# Side-chain edits in a minibinder for a Nitrospira PilZ domain-containing protein

The target was a PilZ domain-containing protein from unclassified Nitrospira.

Target sequence: MEKRASERVPYSLDAKIISAGKTYDGSIENVSEGGIEYLMTSLVETPKHFIPDKVIEINFQIPSGEILHLTCQVKWYVEVDPHDRKLMLGMKIIDPHQRYKELLRNLSN

Starting binder sequence: DLFDLLLELFEDDEELRRYFRLMEDSPPFQNFQNNLQRIIRNFYENNGGGPTEEEMEDFVEDLRSMARAFRRYFRGSDFLARARREQ

Structure prediction before any mutation:
């Protein structure tokens, strides 16, 4: 089987990240079977909460009204504005559940 | 070599490659280089001396995604606009 698990699909949706007991606001920018790219809009006092290998949670409500919860590992971040300390995150989804896989499949059609 | 990898990641963007060469000590480029080093170090620590072909391909895609994100947001920053005016 030659399917790539990392194919990215544009997907814009507000989402919350929970790291070290703190909640951050932002939006999903694109998704794949095993990964999410996310733009954080909350101010981040220190990017050390999002260094590679950090395990975080992401929560978002899909159009049906269902709230999906995913556990993710940070793969990379980019600090794009030093004054605002906004971050772009790339994260790997740990054990993506079936409901997420269905969402991705529907977006890819 | 990290600098060679940086140039490869942005091979289609001569303007950004120029800024890497001229402004490599500036905070945005230093932050990106430090992040790149961490990601590379983590990959080899987690996969040792034996990543699979699929793991290597996923790693390369992660690097390219990070580079695209950096270019997108760096080009929208005041730093780049200010540097262009000073030329």
């Amino acid at each position: 089987m030659e399917k790539r698990a990392s194919e990215r699909v544009p997907y814009s949706l507000d989402a919350k990240i929970i790291s070290a007991g703190k909640t951050y606001d932002g939006s999903i920018e694109n998704v794949s079977e095993g990964g999410i790219e996310y733009l954080m809009t909350s101010l981040v006092e220190t990017p050390k909460h999002f260094i590679p290998d950090k395990v975080i949670e992401i929560n978002f409500q899909i159009p049906s009204g269902e709230i999906l919860h995913l556990t993710c590992q940070v793969k990379w971040y980019v600090e794009v504005d030093p004054h605002d300390r906004k971050l772009m995150l790339g994260m790997k989804i740990i054990d993506p559940h079936q409901r997420y896989k269905e969402l991705l499949r529907n977006l890819s059609n | 070599d990290l600098f060679d990898l940086l140039l490869e990641l942005f091979e289609d963007d001569e303007e950004l490659r120029r800024y890497f060469r001229l402004m490599e000590d500036s905070p945005p480029f230093q932050n990106f280089q430090n992040n790149l080093q961490r990601i590379i170090r983590n990959f080899y620590e987690n996969n040792g001396g034996g990543p699979t072909e699929e793991e290597m391909e996923d790693f390369v895609e992660d690097l390219r995604s990070m580079a695209r994100a950096f270019r997108r947001y760096f080009r929208g920053s005041d730093f780049l606009a200010r540097a262009r005016r000073e030329q």

All structures and effects on binding described here were computed, and none was measured experimentally.

## The surface around target W76, Y77 and V78

The first mutant, M66F/F70N, came out far behind the starting design in the prediction. In the binder's fourth helix, M66 had rested against target W76 and V78, and F70 against V78. The mutant could not be placed on the target reliably. A rigid ring at 66 and a polar amide at 70 may each have suited this hydrophobic patch poorly.

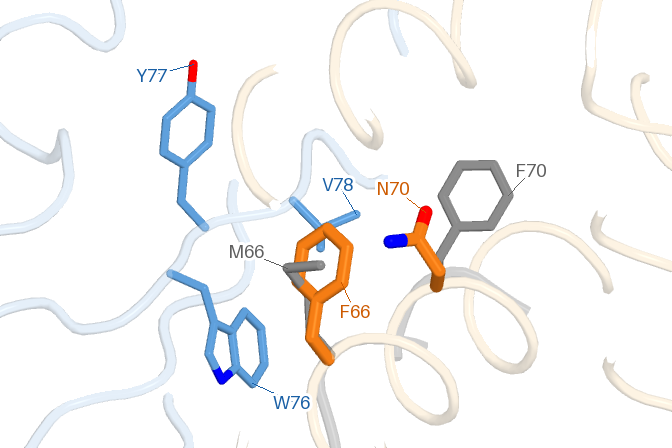
M66F/F70N near target W76, Y77 and V78, with old side chains in gray, new ones in orange and target residues in blue. These views use one predicted model apiece and draw its polar contacts as dashes; the text counts only contacts that most of the models share.

N35Q, in the third helix, was predicted to strengthen binding and became the working design. Glutamine, one methylene longer, lay against target Y77 as asparagine had, but the binder settled differently. Its R38, E61 and A69 reached target P52, R8 and V78, respectively, while its I39 left W76 and its Y73 left L39 and M88. The benefit may have come from this repositioning.

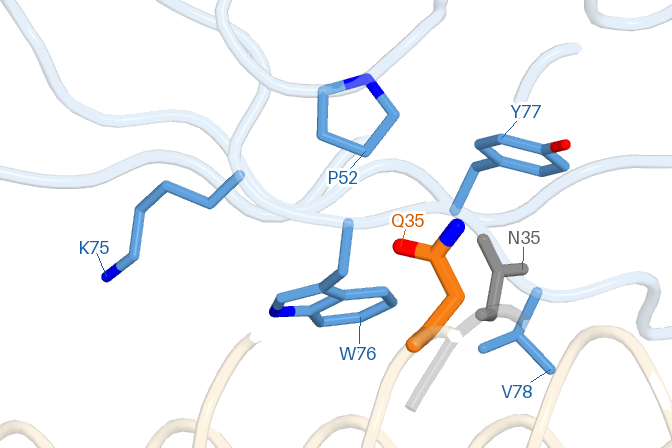
N35Q with target P52, K75, W76, Y77 and V78.

Predicted affinity was lower for D58E/M66Q, which adopted another binding arrangement. Binder position 58 exchanged a marginal contact with target S6 for one with K92. Q66 stayed against target W76 and hydrogen-bonded to the K75 backbone, a bond that may not have repaid placing an amide on a nonpolar surface.

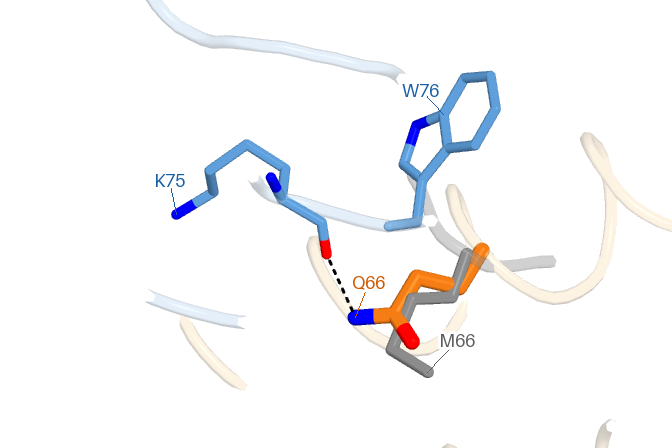
M66Q beside target K75 and W76, with the old binder superimposed on the new pose.

D58N/D62N was predicted to destabilize the complex greatly. Binder D58 had only grazed target S6, but D62 had formed a salt bridge with K75. Neutral N62 instead touched K75 and W76 and hydrogen-bonded to the K75 backbone, while the binder moved and lost contacts with target Y77, P52 and R8. Losing the charge pair was a plausible cause, although neither edit was tested alone.

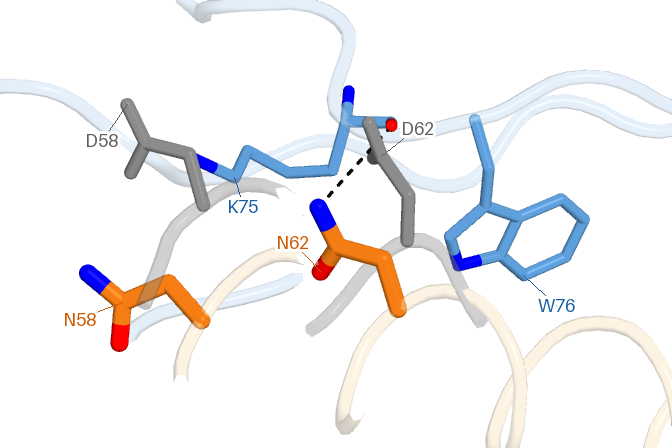
D58N/D62N near target K75 and W76, with the old binder overlaid on the new pose.

With F70I, predicted affinity decreased sharply. The binder's phenylalanine had lain against target V78, which the shorter, branched isoleucine scarcely reached, and a new contact between binder Q35 and target P52 did not compensate. Hydrophobicity alone appeared insufficient here without the ring's reach.

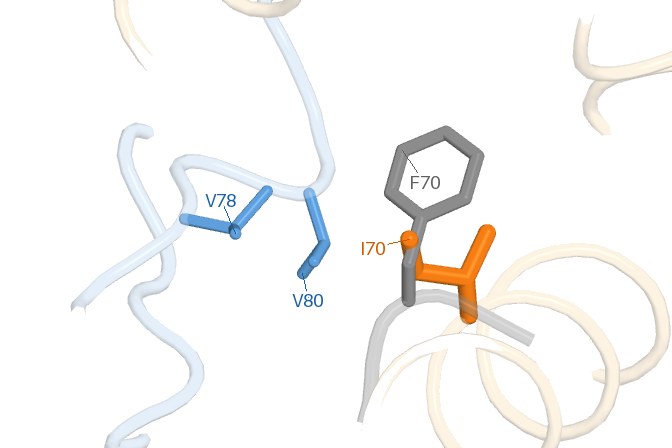
F70I with target V78 and V80, the old binder superimposed on the new pose.

## The charged margins and target P52

R68E was predicted to weaken binding. Binder R68 had formed a salt bridge with target E37, whereas glutamate, which would repel that residue, found no lasting partner. The binder shifted, bringing Q35 to target V78 and the E79 backbone but giving up the contacts gained with N35Q.

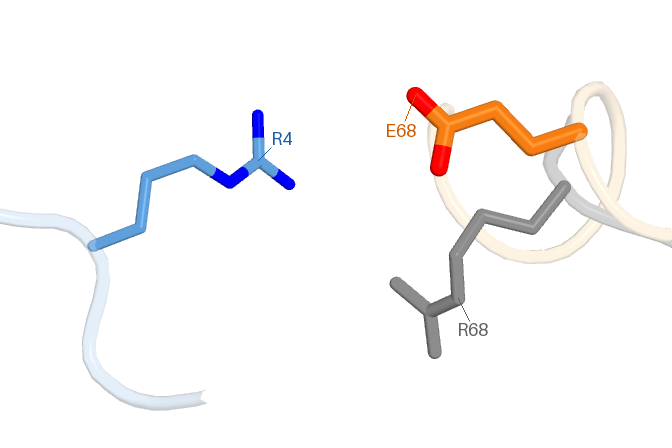
R68E and target R4, with the old binder overlaid on the new pose.

N31R/E61D left predicted affinity essentially unchanged and was not retained. Binder position 31 traded a hydrogen bond with target Y77 for a salt bridge with E79. The shorter D61 lost target R8 and only brushed S6, and binder R68 lost its bridge to E37. Gains and losses may have cancelled.

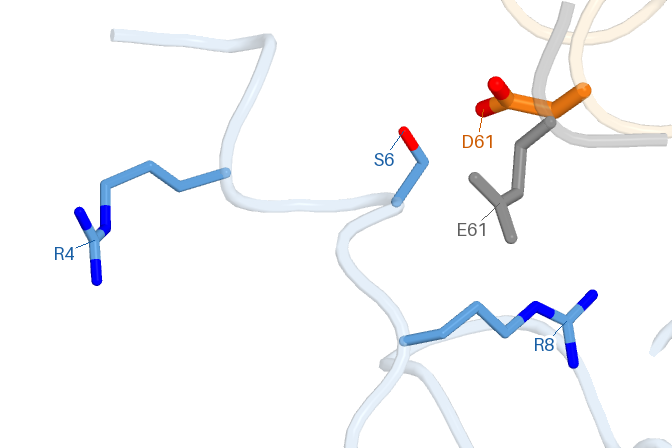
E61D with target R4, S6 and R8.

R38L/N42A came out ahead in the prediction and became the working design, which already carried N35Q. Binder R38 had touched target P52 and paired with D53, while L38 merely skimmed Y77. A42 met P52, where N42 had lacked a stable partner. As the binder shifted, its I39 also reached P52, and its N31 and Q35 hydrogen-bonded to target E79 and its backbone, respectively. The salt bridges to target K75 and E37 disappeared, suggesting that nonpolar contact with the proline and new hydrogen bonds could outweigh charge pairs.

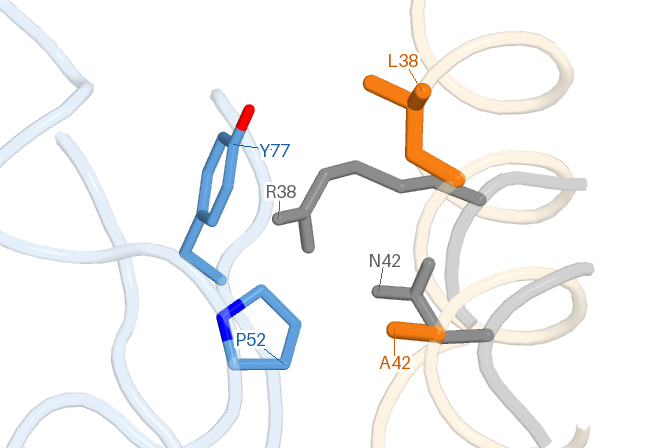
R38L/N42A near target P52 and Y77, with the old binder superimposed on the new pose.

Predicted affinity was much lower for D62G/F74M. Binder D62 had lain against target K75 and W76, but glycine kept only a trace of the W76 contact. In the loop after the fourth helix, binder F74 had covered target V80 and P82, while methionine reached V80 alone. Binder D58 gained a bridge to K75, but N31 lost its bond to E79. Reduced coverage and glycine's poor helix propensity could both have contributed.

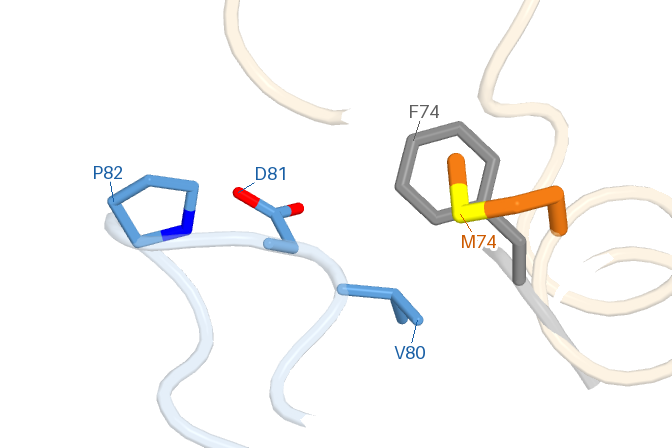
F74M with target V80, D81 and P82.

## The faces and surroundings of target W76

I39V/S65D was predicted to strengthen binding greatly, and both edits joined the working design. The smaller V39 kept target W76 but released P52, while binder L38 settled against P52 and Y77 and Q35 reached V78. D65 preserved serine's contact with W76 and added a salt bridge to target R4, despite lying near the similarly charged E37. Either the closer fit or the charge pair could have explained the gain.

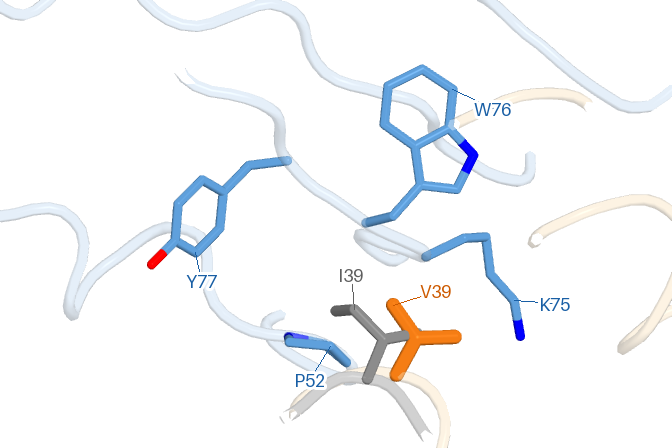
I39V with target P52, K75, W76 and Y77.

E57D/D65T made little difference to predicted affinity and was set aside. Binder position 57 lost a faint contact with target E2. T65 remained against target W76 without the R4 salt bridge, and binder E61 also lost contact with R4. The bridge therefore seemed dispensable, perhaps because removing the aspartate also relieved repulsion from E37.

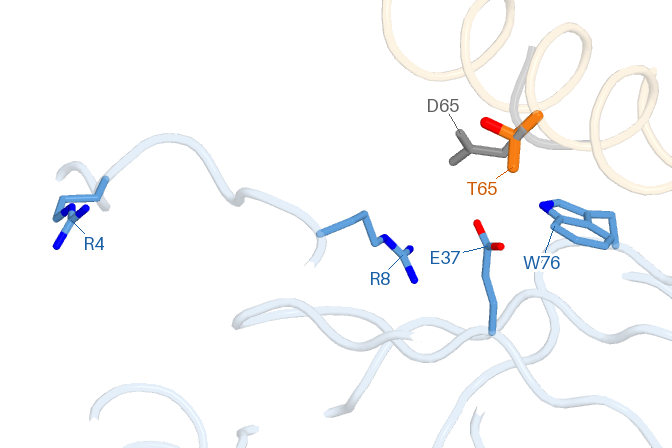
D65T with target R4, R8, E37 and W76.

A69D came out far behind in the prediction. The binder's alanine had set its methyl group against target W76, and with aspartate no dependable complex was modelled. A larger, charged group probably could not be accommodated against the indole ring.

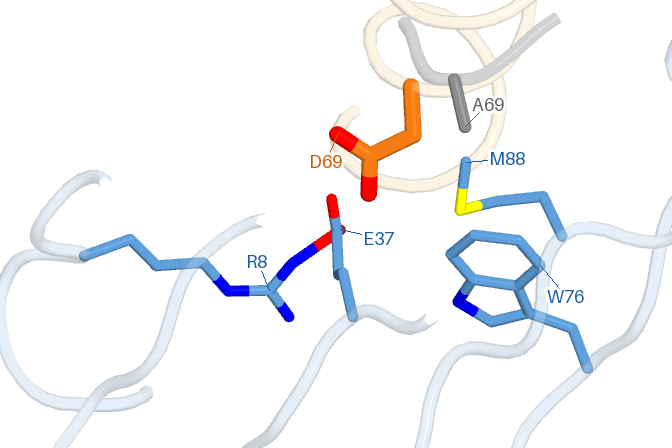
A69D with target R8, E37, W76 and M88.

## The third helix and the target K75–V78 strand

Predicted affinity held about level with P27E, which was not kept. Neither residue at this third-helix position engaged the target consistently, and the loss of binder N31's hydrogen bond to target E79 had no evident cost.

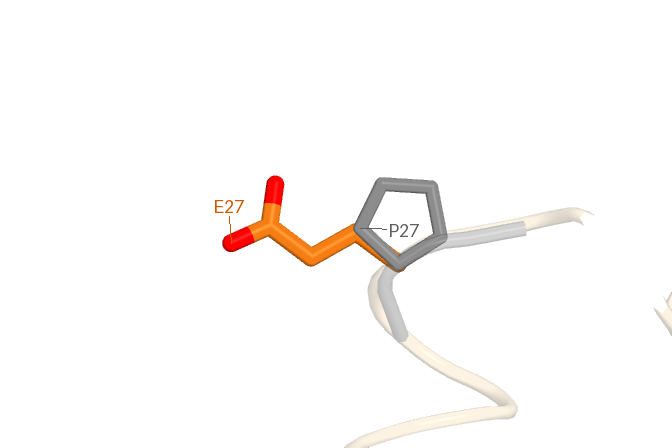
P27E, with no target residue near enough to be drawn.

For N31R/M66Q, predicted affinity decreased. Binder R31 replaced the hydrogen bond to target E79 with a salt bridge. Q66 retained target W76 and V78 and bonded to the Y77 backbone, but binder D62 left W76 and F70 left V78. The added polar interactions apparently failed to offset this looser fit.

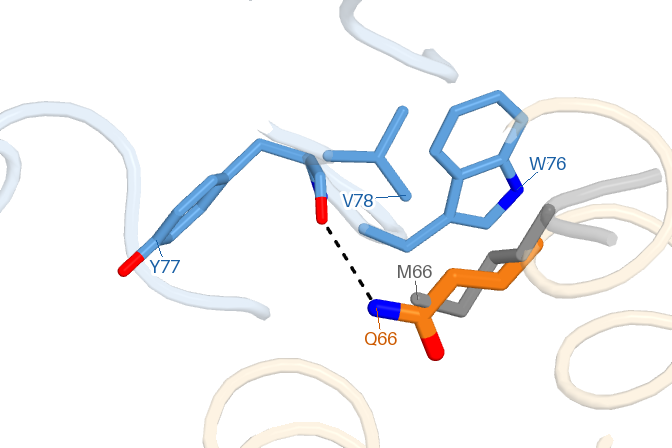
M66Q, from the N31R/M66Q mutant, with target W76, Y77 and V78.

D58E/M66Q, now applied to the updated working design, had no appreciable effect on predicted affinity and was not adopted. Where binder D58 had been unengaged, the longer E58 formed salt bridges with target K75 and K92. Q66 again bonded to the Y77 backbone, while binder E61, D62 and Y73 lost interactions with target R4, W76 and E29, respectively. The bridges, absent when this pair was first tried, may have balanced a cost of glutamine.

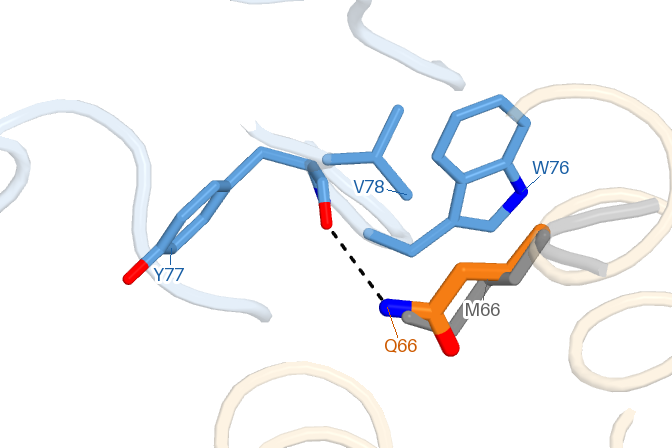
M66Q, from the D58E/M66Q mutant, with target W76, Y77 and V78.

M66Q/G76S was predicted to weaken binding severely. Binder Q66 bonded to the target Y77 backbone but lost V78, and the binder's loop residue 76 lost its slight contact with target P82. Binder R72 gained a bridge to target E37, while D62 left W76 and Y73 lost its hydrogen bond to E29. Serine may also have restricted a loop conformation available to glycine, though the contacts did not establish this.

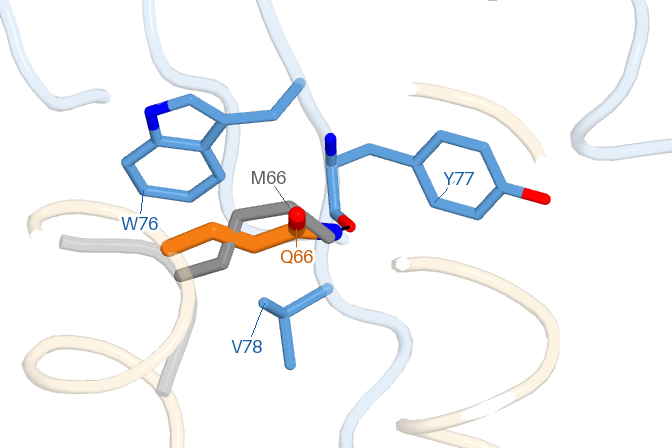
M66Q, from the M66Q/G76S mutant, with target W76, Y77 and V78.

## The preferred interface

The best design overall carried N35Q, R38L, I39V, N42A and S65D. Its predicted affinity was much higher than that of the starting design, and its interface was modelled with confidence.

Final binder sequence: DLFDLLLELFEDDEELRRYFRLMEDSPPFQNFQNQLQLVIRAFYENNGGGPTEEEMEDFVEDLRDMARAFRRYFRGSDFLARARREQ

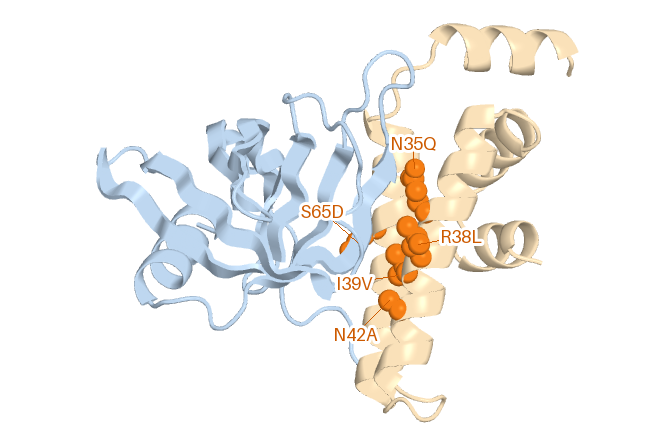
The final complex, with the target in pale blue, the binder in pale orange and side chains that differ from the start as orange spheres.

The predictions favored close, largely nonpolar coverage of target W76 and V78, supplied by binder V39, a flexible M66, a small A69 and an aromatic F70. Binder Y73 and F74 extended this surface over target L39, M88, V80 and P82. Along the third helix, the preferred combination placed nonpolar L38 and A42 against target P52, and Q35 along Y77–E79, where its amide could bond to the backbone.

Charge mattered less consistently. Binder D62 was favored beside target K75 and W76, though only paired edits tested it, and position 65 tolerated aspartate or threonine. New salt bridges at the margins did not ensure a predicted gain. The predictions argued against aspartate at binder position 69, loss of the ring at 70 and, in the background tested, glutamate at 68. No mutant that replaced M66 came out ahead in the prediction, even when glutamine added a backbone hydrogen bond.